Q: The target is large ribosomal subunit protein uL24: MSAGKRKFHIKAGDTVYVVAGKEKGKTGKVLRIDRDAEKAFVEKLNIIKRHSRPTQKNPGGGIIEKEAGIHVSNLMLYDSEGGKPAKVGYRIGEDGGKERYNKKTGKEI
The starting binder is a nanobody, numbered sequentially along its chain: QVQLVESGGGSVQAGGSLRLSCAASGNTSSLLTMGWFRQGPGKEREGVASIYTFNGRTYYTDSVKGRFTISQDNAKNTIYLQMNSLKPEDTAMYFCAGADGIVRTTLDPDAYDYWGRGTQVTVSS

Here is the predicted structure of the unmutated complex.
Amino acid sequence: MSAGKRKFHIKAGDTVYVVAGKEKGKTGKVLRIDRDAEKAFVEKLNIIKRHSRPTQKNPGGGIIEKEAGIHVSNLMLYDSEGGKPAKVGYRIGEDGGKERYNKKTGKEI
Amino acid sequence: QVQLVESGGGSVQAGGSLRLSCAASGNTSSLLTMGWFRQGPGKEREGVASIYTFNGRTYYTDSVKGRFTISQDNAKNTIYLQMNSLKPEDTAMYFCAGADGIVRTTLDPDAYDYWGRGTQVTVSS
């Protein structure tokens, strides 16, 4: 029953670093994760622009702007204290459950 | 996929109030922007109010400011439109809409991805 759920290296509330694509090198806060599409919505990143249809009030149309999701494979956890991206590991904690940790520092995330 | 279902429409005399509801179902994790739109007879669909579901920030068209309030209940995946001091010019079919992600042009219907079937609001003088 749990085979359909993936454990992602990032979660809502994390600060993340973009490793590829047009937003490469930028950071931002994860606002929400779409687990089915494997995308994170990161504040102020991945802004898509397209032309809006003309209307009677705006006969020339306008510009639609939308912050879209970024695939989680293009995101790394950003270690704000160290000022750099971090690799995320998983280990069995002392309570027997899996925990997320920063591989470089060994700290639980 | 996302489904949006409106309820709460009806007929009311000028000065009255109505409360619209929109329940969202399906994959709602990506619905970071939701809103209410309306279309009167012979008119283009126009934005009324919108809300960011992740922080509760709201936006309104000028003609409804101070009279209409958009709100949300994230536990129920539902947004509301409280309409007070209704006027005959508020008569329209009211539609719930949602968008994947964060729409910056919050009252532009062309920015929204999912639409309900609408609920009629009629305000008589």
Where do they meet?

A: The site spans target strand residues L31 to D34, K39, F41, R50, S52 and I64 to E67, plus nearby loops. The binder's CDR1 and CDR2 sit around target R32, while CDR3 runs along I64 to E67. All structures and binding effects here come from evaluating computed models, not from measurement.

Q: Binder T105, in CDR3, rests against target I64. Does the T105S mutant show enhanced affinity over the starting design?

A: No, predicted affinity is greatly diminished, and no reliable binding pose emerges. Serine lacks threonine's methyl group, but that small contact hardly explains so large a loss.

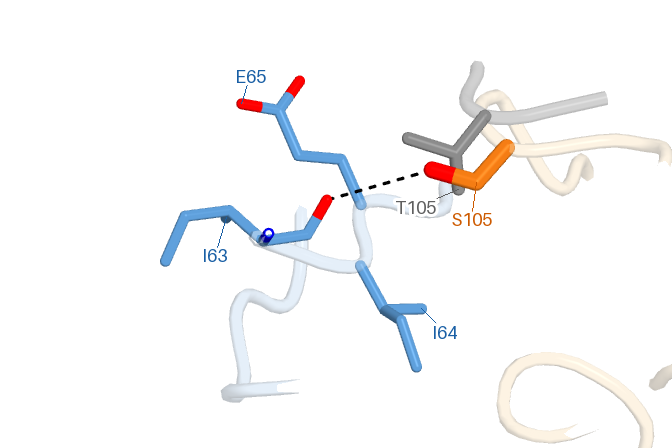
T105S near target I63, I64 and E65, with the old side chain gray, the new one orange and target residues blue. Dashes in these pictures mark polar contacts in a single prediction; the text goes by what most predictions agree on, which may be fewer bonds.

Q: Binder S29, in CDR1, only grazes target R32, I33 and D34. Tighter or looser binding after S29D?

A: Tighter, as predicted, so this becomes the current lead. D29 packs against target D34 despite their like charges. Elsewhere, binder R104 gains packing on target E67 and binder D110 on target S52, while binder D108 loses its hydrogen bond to S52. These contacts don't clearly explain the gain.

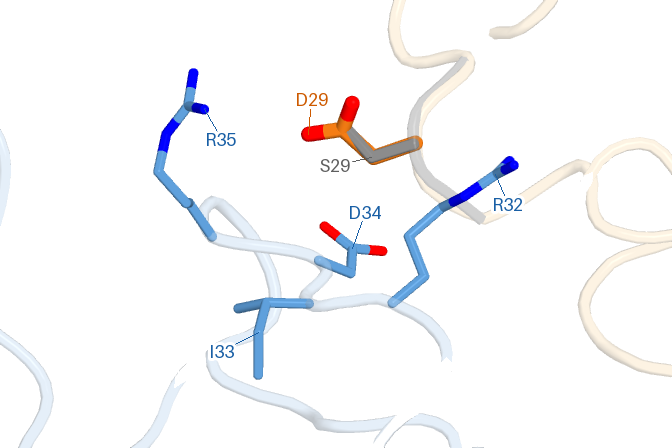
S29D beside target R32, I33, D34 and R35.

Q: Binder R104, in CDR3, lies against target I47, E65 and E67, pairing backbones with E65 and forming a salt bridge with E67. Could R104L cost the binder some of its grip?

A: Yes, the modelled grip loosens sharply, with no dependable pose. Leucine cannot offer the positive charge that these glutamates probably favor.

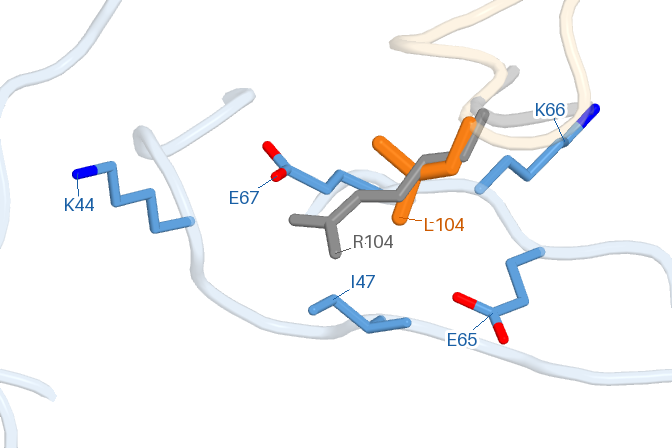
R104L with target I47, E65, K66 and E67.

Q: In CDR3, V103 brushes target E65 and K66, and T105 brushes target I63 to E65. Binder D110 touches target S52, R53 and I64, hydrogen bonding to R53's backbone, and binder D113 pairs with K66's charge. Is V103L+T105D+D110E+D113E expected to keep, gain or lose binding?

A: It is likely to gain binding, and all four mutations enter the current lead. L103 packs on target K66, and E113 keeps the salt bridge there. E110 forms a salt bridge with target R53 and a backbone hydrogen bond to target R50, while D105 has no steady contact.

Binder S30 gains a hydrogen bond to target D34, and binder D100 gains a salt bridge to target K39 and a backbone bond to K66. Binder R104 gives up target I47 and E67, its charge now pairing with E65. Longer side chains may reach the basic residues better, but no single mutation can take the credit.

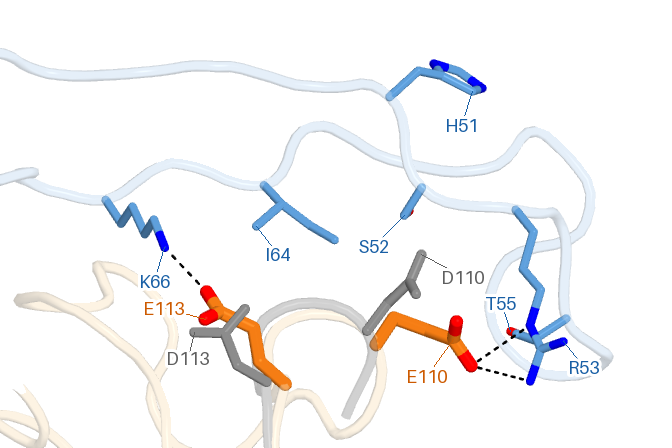
D110E and D113E with target S52, R53, I64 and K66.

Q: Binder G101, in CDR3, lightly touches target F41 and E67. Does G101R damage the interface?

A: Yes, binding likely suffers badly, and the model finds no convincing pose. The loop may need glycine's small size or backbone freedom here.

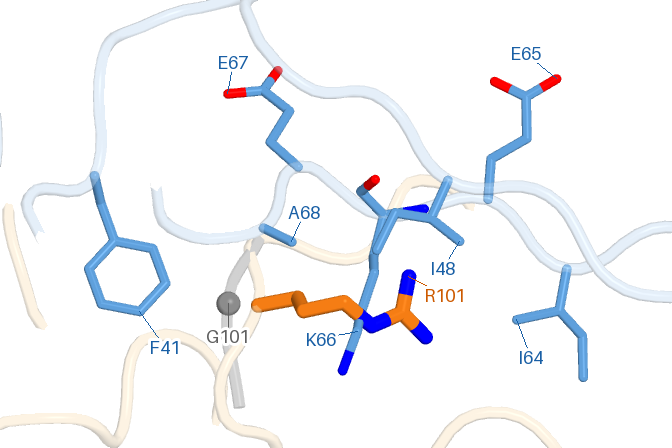
G101R overlaid on the lead's pose, near target F41, K66 and E67.

Q: Binder F54, in CDR2, packs against target L31. Does F54D enhance affinity over the current lead?

A: No, computed affinity is much diminished, and the pose becomes uncertain. A short, charged side chain is probably a poor substitute for an aromatic ring against leucine.

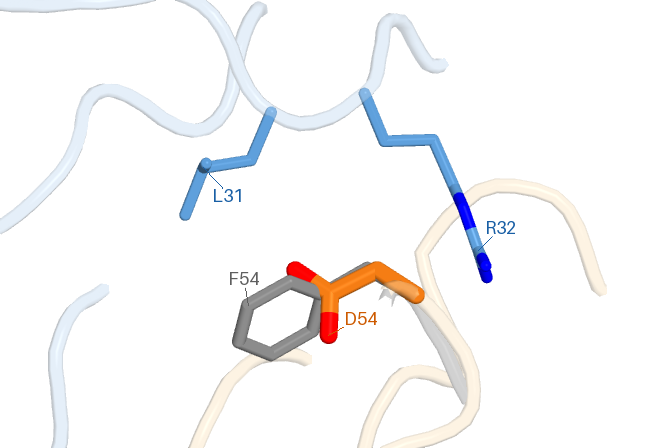
F54D overlaid on the lead's pose, beside target L31 and R32.

Q: Binder S30 touches target D34 and F41, and binder L32 lies on target R32 and F41. Binder D100 engages target K39 and K66, while binder I102 packs and pairs backbones with target E67. Tighter or looser after S30K+L32W+D100T+I102D?

A: Far looser in the prediction, with no settled pose. Placing an acid beside target E67, removing K39's partner and crowding F41 are all plausible causes that this mutant cannot separate.

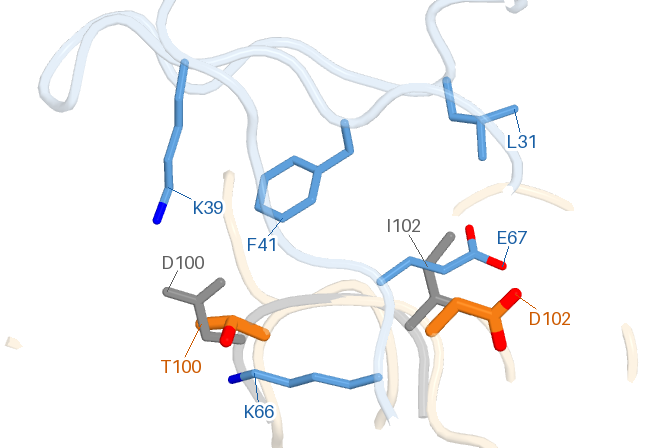
I102D and D100T overlaid on the lead's pose, with target K39, F41, K66 and E67.

Q: Binder L31 bonds through its backbone to target R32, and binder L32 covers target R32 and F41. Binder D100 holds target K39 and K66, and binder L103 leans on K66. Could L31E+L32P+D100W+L103Y weaken the grip?

A: Yes, the predicted grip loosens drastically, leaving no trustworthy pose. Proline could distort CDR1 and the aromatic rings could crowd CDR3, though the blame cannot be assigned.

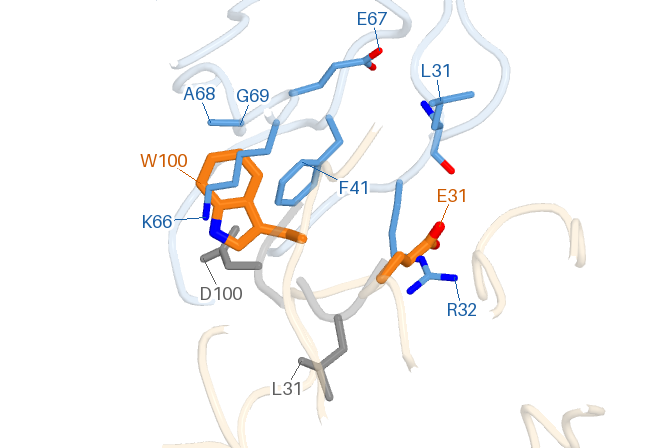
D100W and L31E overlaid on the lead's pose, with target R32, F41 and K66.

Q: Binder D100 has a salt bridge to target K39 and a backbone hydrogen bond to target K66. Should D100W alone keep, gain or lose binding?

A: It is likely to lose binding. W100 retains the backbone bond but not the salt bridge, which suggests the charge is useful. The loss is milder than in the previous mutant, so the other mutations there probably added harm.

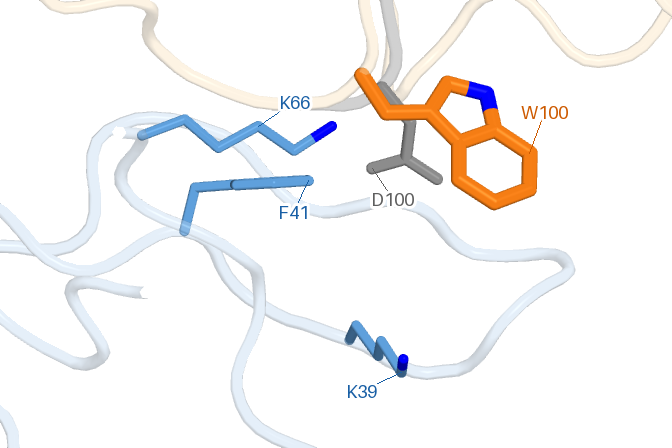
D100W with target K39, F41 and K66.

Q: Binder S30 contacts target D34 and F41, and binder F54 contacts target L31. In CDR3, D108 skims target I64 and E113 bridges to target K66. Does S30T+F54L+D108E+E113D hurt the interface?

A: Yes, binding is predicted to suffer severely, with no credible pose, although each mutation is conservative. Aspartate at 113 reached target K66 in the starting design, so the other changes are likelier suspects.

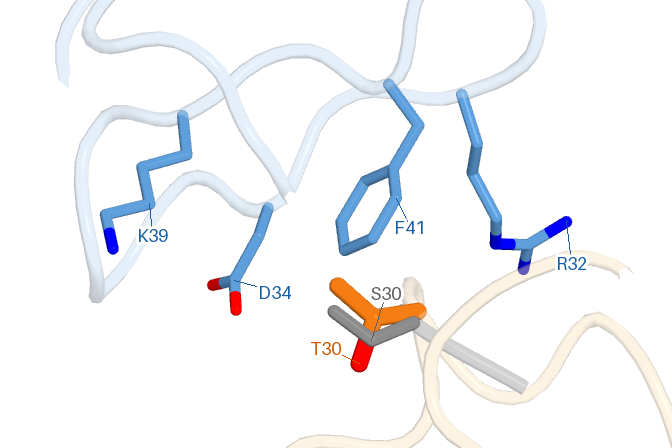
S30T with target R32, D34, K39 and F41.

Q: Binder F54 sits on target L31, binder I102 on target E67, and binder A111 on target I64, which D108 also grazes. Does F54Q+I102M+D108V+A111V show enhanced affinity?

A: No, expected affinity falls steeply, and no clear pose remains. Losing the ring at 54 or adding bulk against target I64 may contribute, but neither is isolated.

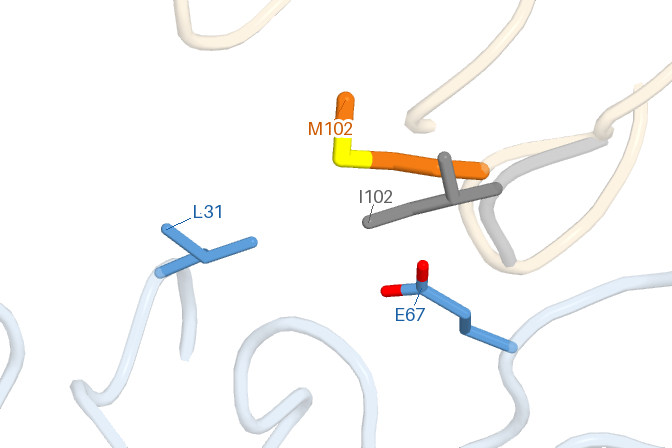
I102M overlaid on the lead's pose, with target L31 and E67.

Q: Back at binder F54 and its packing on target L31, is binding tighter or looser after F54K?

A: Much looser, the model predicts, without a reliable pose. Both charges fare poorly here, which points to the lost hydrophobic ring more than to the sign of the charge.

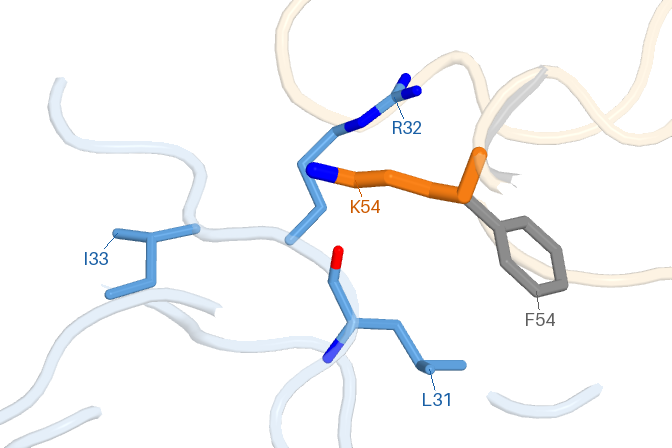
F54K overlaid on the lead's pose, near target L31, R32 and I33.

Q: Binder G101 skims target F41 and E67, binder L103 and E113 flank target K66, and binder R104 grips target E65. Could G101T+L103V+R104S+E113S cost some grip?

A: Yes, the computed grip loosens greatly, and the pose is unresolved. Valine at 103 was tolerated earlier, so losing the salt bridges to target E65 and K66, or the glycine, seems a likelier cause.

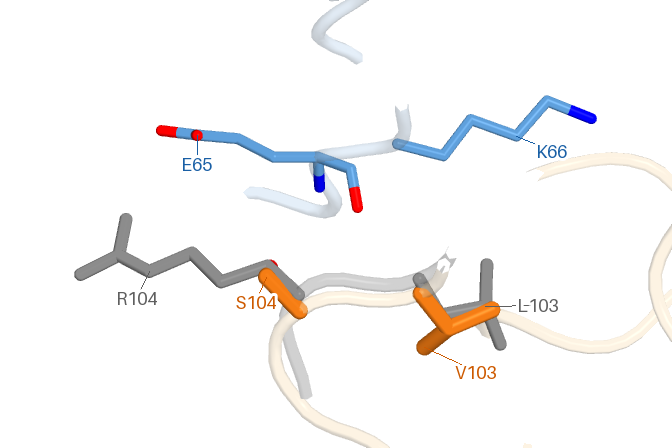
R104S and L103V overlaid on the lead's pose, with target E65 and K66.

Q: Binder D29 and S30 meet target D34, with S30 also on target F41. Binder D100 engages target K39 and K66, and binder A111 touches target I64. Is D29N+S30D+D100N+A111L expected to keep, gain or lose binding?

A: It is likely to lose a great deal, with no dependable pose. An acid replaces D34's hydrogen-bond partner, K39 loses its countercharge, and leucine may crowd I64. Any of these could matter.

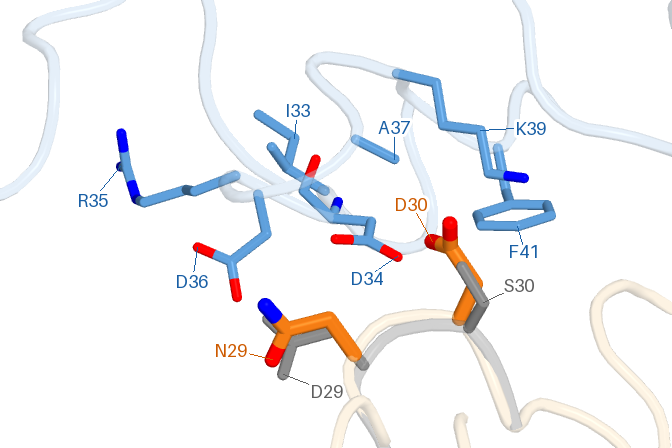
S30D and D29N overlaid on the lead's pose, with target D34, R35, K39 and F41.

Q: Binder D29, S30 and L32 together cover target R32, D34 and F41, while binder L103 packs on target K66. Does D29Y+S30A+L32P+L103D damage the interface?

A: Yes, binding likely suffers heavily, and no convincing pose appears. Alanine removes the hydroxyl facing target D34, and proline may again strain CDR1, but the effects are entangled.

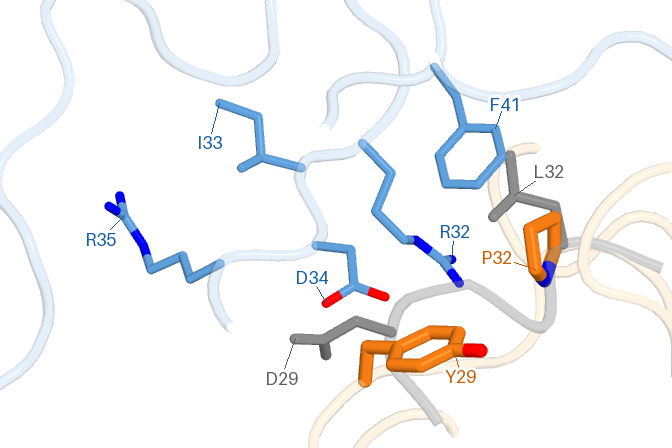
D29Y and L32P overlaid on the lead's pose, with target R32, D34 and F41.

Q: Binder L103 lies along target K66. Does L103H by itself enhance affinity?

A: No, predicted affinity is sharply diminished, with no settled pose. Lysine's hydrocarbon stem probably suits an aliphatic neighbor such as leucine or valine better than a polar ring.

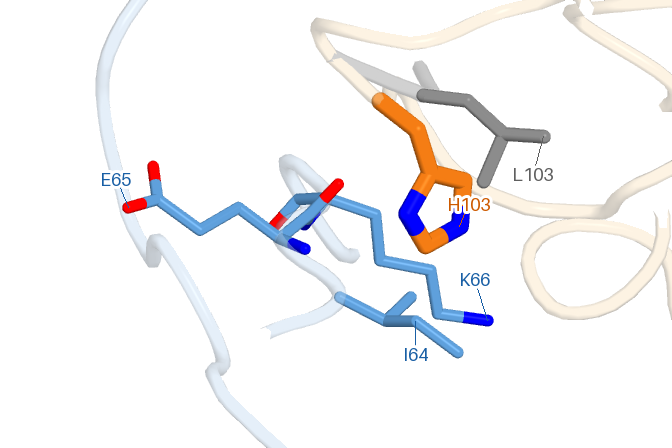
L103H overlaid on the lead's pose, with target I64, E65 and K66.

Q: Binder F54 packs on target L31, binder R104 pairs with target E65, binder D108 grazes target I64, and binder E110 holds target R50 and R53. Tighter or looser after F54E+R104N+D108Y+E110T?

A: Far looser by prediction, and the pose is uncertain. The changes at 54 and 104 resemble ones that were damaging alone, so little can be inferred about 108 or 110.

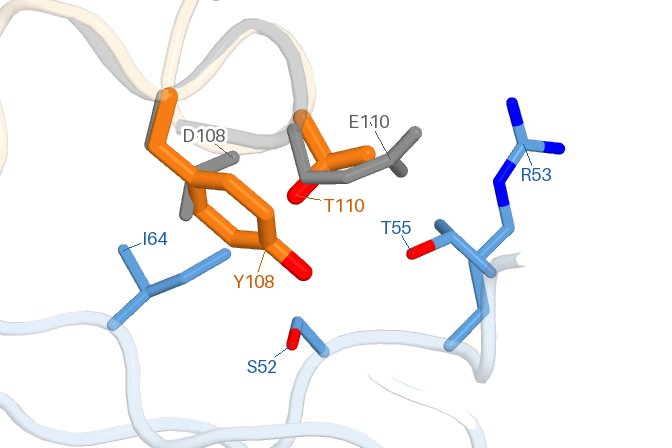
E110T and D108Y overlaid on the lead's pose, with target S52, R53 and I64.

Q: Which design comes out best overall?

A: The one carrying S29D+V103L+T105D+D110E+D113E. It is predicted to bind far better than the start, with moderate confidence in its interface. Its sequence is: QVQLVESGGGSVQAGGSLRLSCAASGNTDSLLTMGWFRQGPGKEREGVASIYTFNGRTYYTDSVKGRFTISQDNAKNTIYLQMNSLKPEDTAMYFCAGADGILRDTLDPEAYEYWGRGTQVTVSS

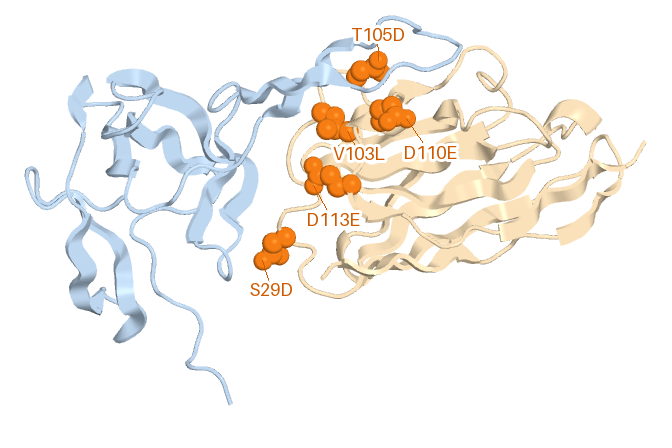
The whole final complex, with the target pale blue, the binder pale orange and side chains that differ from the start as orange spheres.

Q: What does this target want from a binder?

A: The predictions favor a CDR3 whose backbone pairs with target E65 to E67 and whose charges complement the surface. That means arginine at binder 104 for target E65, and acids at binder 100, 110 and 113 for target K39, R53 and K66. Single mutations support the choices at 100 and 104, whereas the glutamates at 110 and 113 arrive only as part of a group.

They also favor phenylalanine at binder 54 against target L31, an aliphatic side chain at 103 against target K66, glycine at 101, and aspartate over serine at 29. Binder S30, L32, I102 and A111 fill out the interface, although none is varied alone. Position 105 is unexplained, with serine disfavored but aspartate accepted in combination.

The changes to avoid, by these predictions, are a charge at 54, a bulky residue at 101, a polar ring at 103, and loss of the charge at 100 or 104.